Side chain by side chain: a nanobody against a YqcC family protein

The target is a YqcC family protein from Thiolapillus: MRRQAMKDDYQKLSRYLQRLENELQQLGWWSDLPPDSEAFESTAPFCYDRMTLDQWLQWVFIPSFQAIIDADKPLPEKCAITPMGEISWREESPETVTALISLMHDIDSLVSRHE

The starting nanobody, numbered sequentially along its chain, is: EVQLVESGGGLVQPGGSLRLSCAASGRTLSDYNIAWYRQAPGKGRELVAGIFFQTLIIYADSVKGRFTISRDNAKNTLYLQMNSLRPEDTAVYYCVADEFFIPTGGPFAPENFDYWGQGTLVTVSS

The two are predicted to dock like this:
Amino acid sequence: MRRQAMKDDYQKLSRYLQRLENELQQLGWWSDLPPDSEAFESTAPFCYDRMTLDQWLQWVFIPSFQAIIDADKPLPEKCAITPMGEISWREESPETVTALISLMHDIDSLVSRHE
Amino acid sequence: EVQLVESGGGLVQPGGSLRLSCAASGRTLSDYNIAWYRQAPGKGRELVAGIFFQTLIIYADSVKGRFTISRDNAKNTLYLQMNSLRPEDTAVYYCVADEFFIPTGGPFAPENFDYWGQGTLVTVSS
């Protein structure tokens, strides 16, 4: 049924978002202090001029998808966060970021298949 | 569609207070980015305060400590409590909302907001 399929996707997405939070916390990339207020007005993709990608994931991406799930709203047609992770963390060791990038790919795949 | 109607503007002396209201219809505000923008005569629009879903409240530096944004979900209404008003706070104040958005930029970039109220004028003058 249409409602059951959407709830299954929400459950998968919610698990992915929790894993994303856990990975960021384990790396020490999760903070109680948000970026400066001006950072949230950035027009640059991923706010790359005002915050790091891990900050953007914590303060913008995760809350946005949580709000969609909580409001029972349709997922967006496209999600493409993996390429930004590959660029932003290319100088990090593979041990540090491989799980993060793989998880971001799973999120992109889940969301984008609803086109 | 969401429709936004602001009220509560008026003439006030410096140091005074006003409370702006934004009544929403058609959609539940708690599911969206919502904010107050203002535009002084001959100036561009600027963010005053915003609520990013249920996780973050943001204030422009010029209003921190003087203004408080809040919402009443039961009334589907956004508020802006403005204390210690100054002449430079004189502007038309707009309630804005953005629905179903995963931002490519920041959540409060002004081009992200598709829904704007008609505005309510606040004049701070002796």

Nothing here was measured; every structure and outcome is a computed prediction.

The first step is Phe108Arg, in the binder's CDR3 loop. Phe108 rests against target Phe40 and shares a backbone hydrogen bond with it. Predicted association is disfavored relative to the template, meaning the best design so far, which stays unchanged. The variant has no reliable pose, but a charged side chain plausibly makes a poor partner for an aromatic patch.

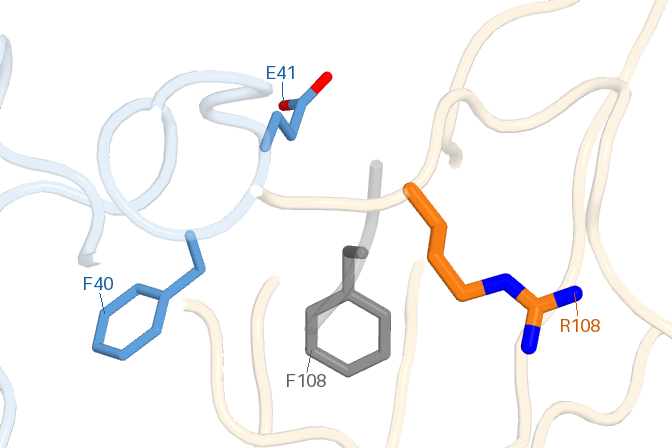
Phe108Arg laid onto the earlier design's pose, with the old side chain gray, the new one orange, and target Phe40 and Glu41 blue. The close-ups each come from a single predicted structure, whose polar contacts are dashed; only those that persist from model to model count as bonds in the text.

Phe108Leu replaces the same ring beside target Phe40. Predicted binding improves, and this becomes the template. Leu108 keeps the hydrogen bond and touches both target Phe40 and Glu41, suggesting that a smaller hydrophobic group fits better. Among other shifts, binder Gly105 gains a backbone hydrogen bond to target Trp56, while binder Phe52 leaves target Val60 and Pro63.

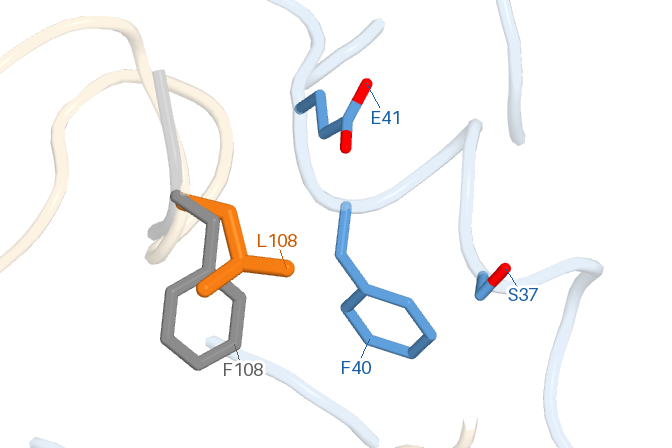
Phe108Leu with target Ser37, Phe40 and Glu41.

Gly105Tyr puts a large ring on the CDR3 glycine whose backbone bonds to target Trp56. This binder is expected to grip the target far worse than the template. No dependable pose emerges; the loop, as it stands, may be unable to accommodate the ring.

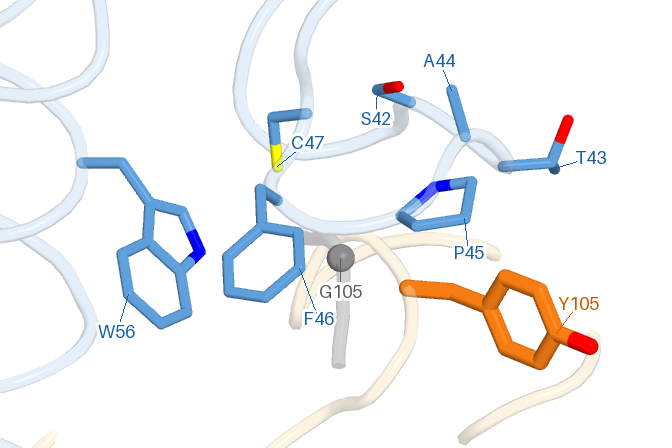
Gly105Tyr with target Ser42 through Cys47 and Trp56.

Next door, Thr104Gly strips the side chain from a residue that pairs its backbone with target Phe46. The predicted consequence for complex formation is a large loss, with no trustworthy placement of the binder. Glycine could make the same bond, so threonine's branched side chain may serve to hold the backbone in shape.

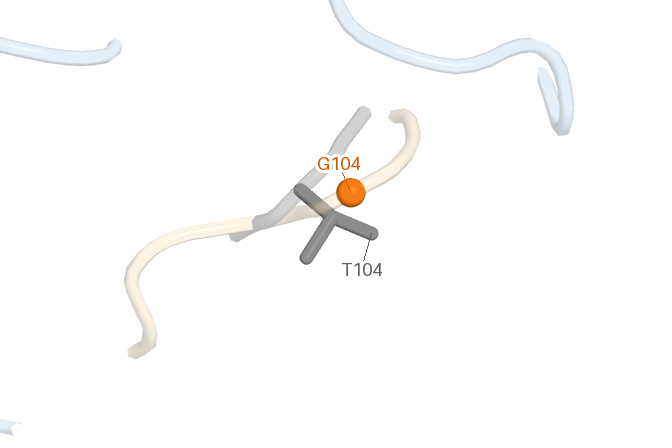
Thr104Gly, with no target residue near enough to draw.

In CDR2, Leu56Gly removes a side chain lying against target Phe40 and Trp59. Should the binder carry it, its affinity is expected to fall. Gly56 makes no steady contact, and although binder Leu47, Phe52 and Ile58 pick up contacts, these apparently cannot replace leucine's cover of the aromatic rings.

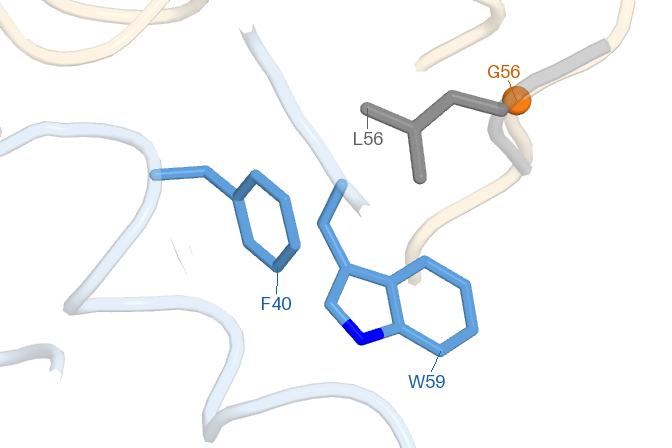
Leu56Gly with target Phe40 and Trp59.

The next step is Gln54Asp + Ile102Leu + Leu108Asn. Binder Gln54 touches target Ala67, Ile102 sits among target Ser64, Phe65, Ile68 and Pro76, and Leu108 meets target Phe40 and Glu41. Modelled association is strongly disfavored relative to the template, and the pose is uncertain. Added polarity beside nonpolar surfaces could be responsible, as could the altered shape at 102, but the effects cannot be separated.

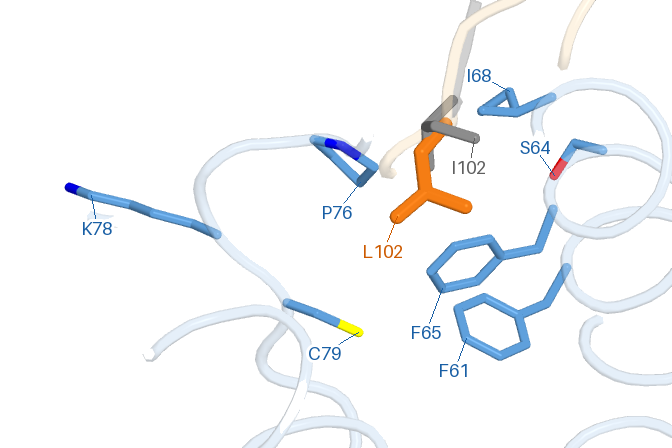
Ile102Leu with target residues including Ser64, Phe65, Ile68 and Pro76.

Ile58Val trims a carbon from a CDR2 residue touching target Ser37 and Phe40. Predicted binding is essentially unchanged, and the template keeps isoleucine. Valine reaches the same target residues, so the extra carbon seems to matter little.

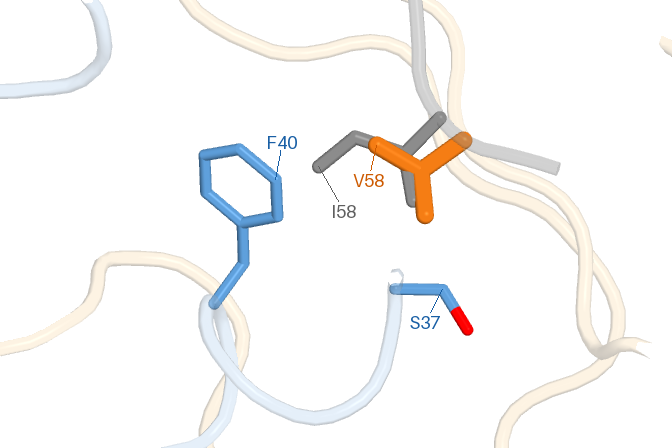
Ile58Val with target Ser37 and Phe40.

Gly105Leu tries an aliphatic side chain in place of the glycine bonded to target Trp56. The computed grip is far worse than the template's. There is no convincing pose to inspect, but the difficulty evidently extends beyond aromatic rings.

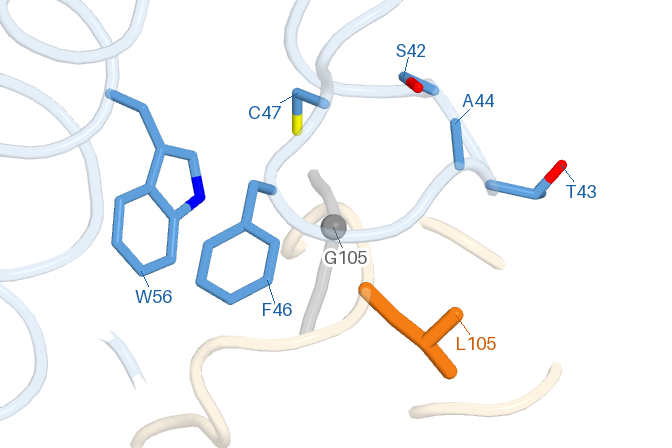
Gly105Leu with target residues including Thr43, Phe46 and Trp56.

Glu99Lys reverses the charge of a CDR3 residue that only grazes target Lys73. For complex formation, the prediction is a large loss. The binder finds no settled position, and repulsion between the lysines is a reasonable guess, since charges act even without close packing.

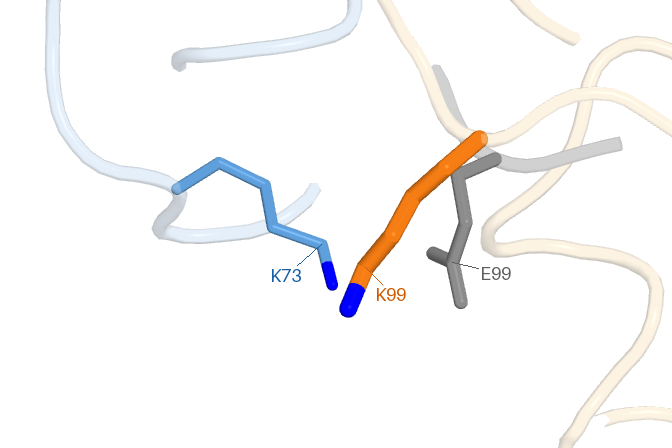
Glu99Lys with target Lys73.

Gly105Ala adds just a methyl group to the glycine that bonds to target Trp56. With this mutation, affinity is expected to fall sharply, and no clear pose results. That so small a change costs so much suggests that, with its present neighbors, position 105 needs either glycine's backbone freedom or its lack of bulk.

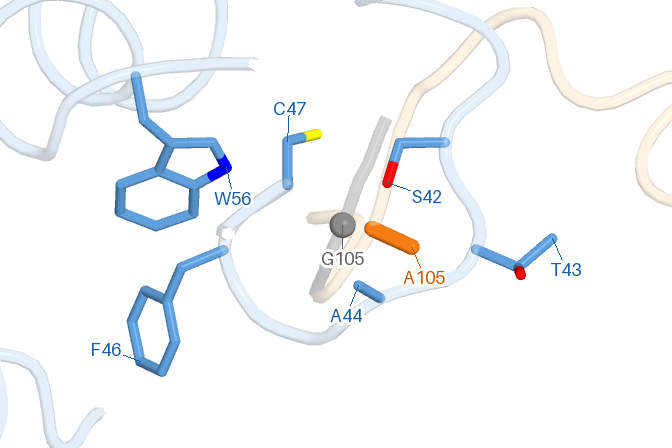
Gly105Ala with target residues including Ser42, Ala44 and Trp56.

Thr104Gly + Pro107Ile + Leu108Phe alters several parts of CDR3. Thr104 bonds to the backbone of target Phe46, Pro107 lies against target Phe40 and Val60, and Leu108 contacts target Phe40 and Glu41. Predicted association is strongly disfavored relative to the template, with no credible pose. Thr104Gly was very costly alone and could account for this, so the step says little about Ile107.

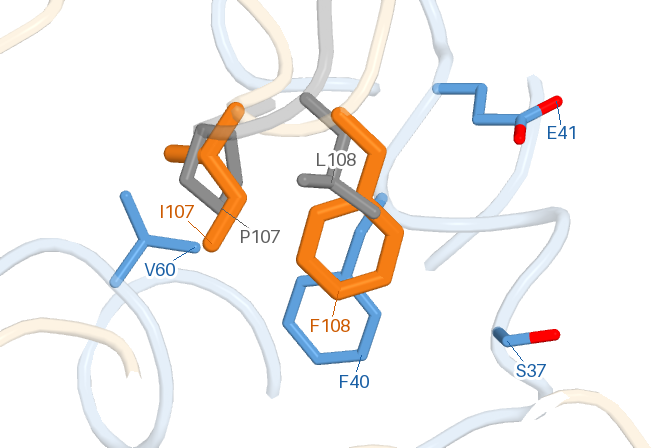
Pro107Ile + Leu108Phe with target Ser37, Phe40, Glu41 and Val60.

Phe52Leu changes a CDR2 ring that has no steady target contact in the template. Predicted binding improves greatly, and the mutation is carried forward alongside Leu108. Leu52 reaches target Phe40, binder Leu47 regains target Glu41, and the backbone of binder Asp31 bonds to target Lys73. The smaller, more flexible side chain probably joins the hydrophobic cluster around target Phe40 more easily.

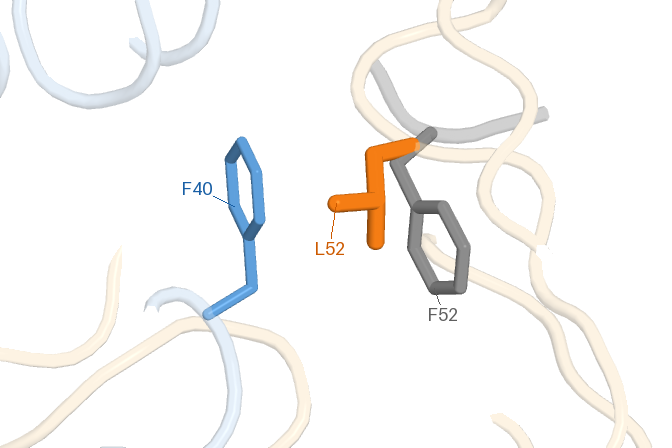
Phe52Leu with target Phe40.

Leu56Pro replaces the binder leucine that covers target Phe40 and Trp59. This binder is predicted to grip far worse than the new template and cannot be placed reliably. Proline probably gives up leucine's reach while also constraining the CDR2 backbone.

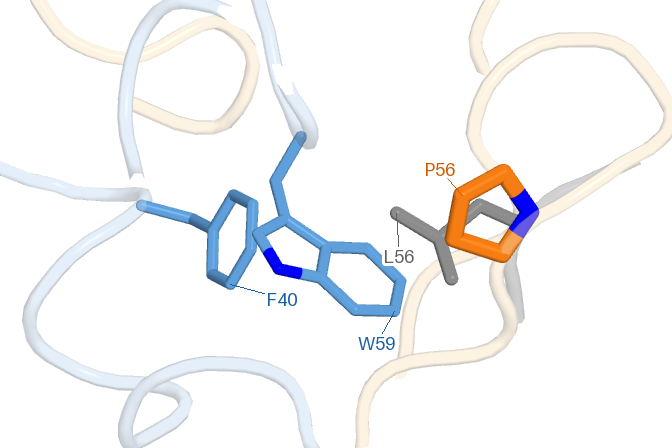
Leu56Pro with target Phe40 and Trp59.

Leu56Val + Phe100Gln + Gly106Tyr spans both loops. Leu56 contacts target Phe40 and Trp59, Phe100 lies on target Ala67 and Ile68, and Gly106 pairs its backbone with target Ser42. The computed effect on complex formation is a large loss. The pose shifts: Val56 keeps its partners and adds target Pro63, Gln100 has no steady contact, and Tyr106 trades the hydrogen bond for packing against target Thr43, Ala44 and Pro45. Binder Glu99 also exchanges a salt bridge with target Lys73 for a backbone hydrogen bond. The new contacts seem a poor substitute, though no single mutation can be blamed.

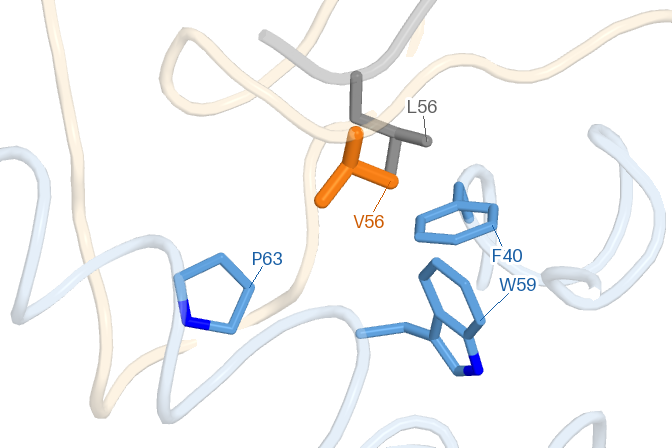
Leu56Val with target Phe40, Trp59 and Pro63.

Pro107Tyr swaps the compact residue against target Phe40 and Val60 for a large aromatic one. Should the binder carry it, its predicted affinity drops steeply. Without a firm pose the cause is uncertain, but tyrosine may be too bulky for this space.

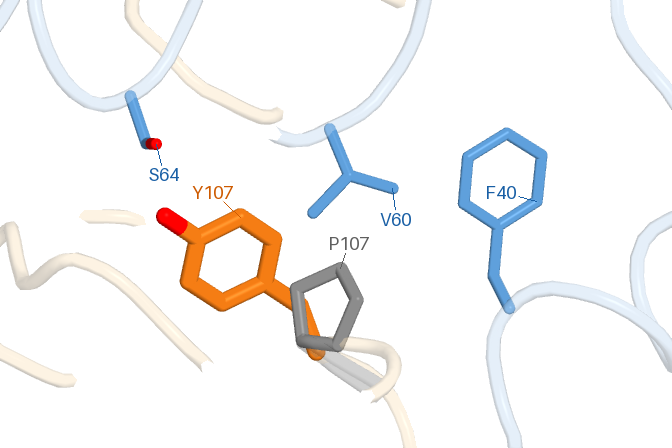
Pro107Tyr with target Phe40, Val60 and Ser64.

Phe101Lys + Gly105Ile + Pro107Ile again combines CDR3 mutations. In the template, Phe101 touches target Pro76, Gly105 now only brushes target Ser42 through Pro45 and Cys47, and Pro107 meets target Phe40 and Val60. Predicted association is favored over the template, and all three mutations are kept. Lys101 makes a backbone hydrogen bond to target Ser64, Ile105 leans on target Thr43, and Ile107 both touches target Phe40 and bonds to its backbone.

Unlike proline, isoleucine has a backbone NH to donate, which may explain that bond. Removing proline might also let the loop accept a side chain at 105, where earlier replacements fared badly. However, those were different residues in a template that still had Phe52, and none of these three mutations is tested alone.

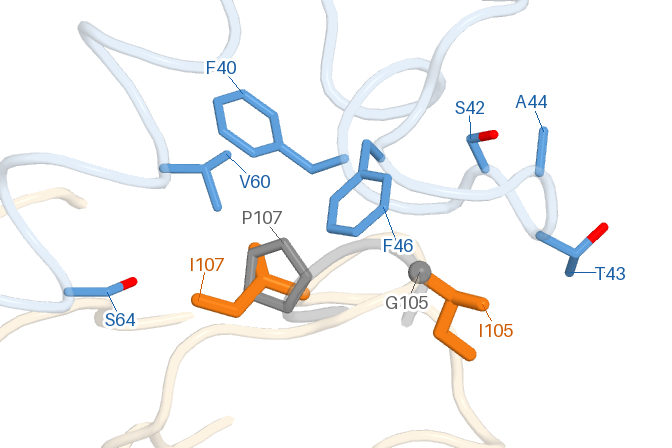
Gly105Ile + Pro107Ile with target residues including Phe40, Thr43 and Val60.

Leu52Ile moves the branch point of a binder side chain touching target Phe40. Predicted binding is reduced, so leucine stays. Ile52 still meets target Phe40, and binder Phe53 gains target Trp59, so the contacts do not explain the decline.

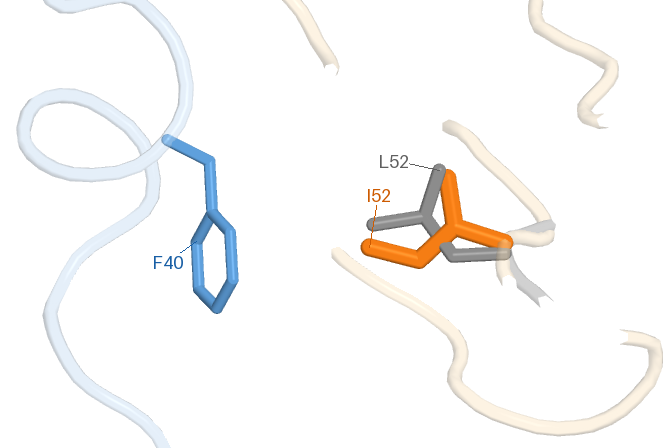
Leu52Ile with target Phe40.

Ile102Val + Ile107Leu + Leu108Phe exchanges hydrophobic residues for others. Ile102 nestles among target Trp56, Phe61, Ser64, Phe65 and Ile68, while Ile107 and Leu108 both touch and hydrogen-bond to target Phe40. The modelled grip is worse than the template's. Val102 retains only target Phe61 and Phe65, Leu107 moves its packing to target Val60, and Phe108 adds target Glu41. The backbone bonds survive, which points to poorer side chain fit without singling out one mutation.

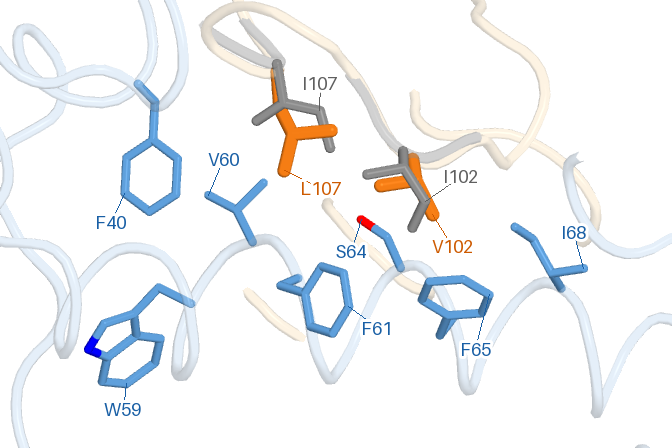
Ile102Val + Ile107Leu with target residues including Phe40, Val60, Phe61 and Phe65.

The best design overall carries Phe52Leu + Phe101Lys + Gly105Ile + Pro107Ile + Phe108Leu. It is predicted to bind far better than the start, with a confidently modelled interface. Its sequence is: EVQLVESGGGLVQPGGSLRLSCAASGRTLSDYNIAWYRQAPGKGRELVAGILFQTLIIYADSVKGRFTISRDNAKNTLYLQMNSLRPEDTAVYYCVADEFKIPTIGILAPENFDYWGQGTLVTVSS

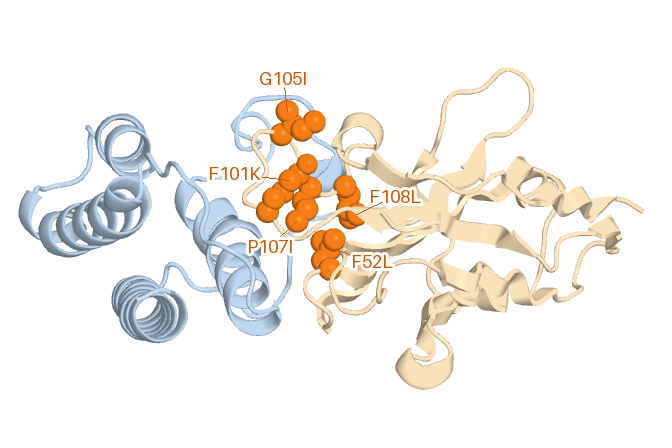
The whole final complex, with the target pale blue, the binder pale orange and side chains that differ from the start as orange spheres.

The predictions favor a binder that surrounds target Phe40 with medium-sized aliphatic side chains: leucine at 52, 56 and 108, isoleucine or valine at 58, and isoleucine at 107, which is supported only together with Lys101 and Ile105. Along the target's helical surface, the best design places Phe100 against target Ala67, Ile68 and Ala71, and Ile102 among target Trp56, Phe61 and Phe65. Shape appears to matter as well as hydrophobicity, since even isoleucine falls short of leucine at 52.

They also favor a CDR3 backbone that pairs with the target's: binder Thr104 with target Phe46, Gly106 with target Ser42, and Ile107 and Leu108 with target Phe40. Binder Glu99 is best left acidic near target Lys73. The changes to avoid in the binder are positive charge at 99 or 108, glycine or proline at 56, glycine at 104, tyrosine at 107, and replacing Gly105 while leaving the rest of its loop unchanged.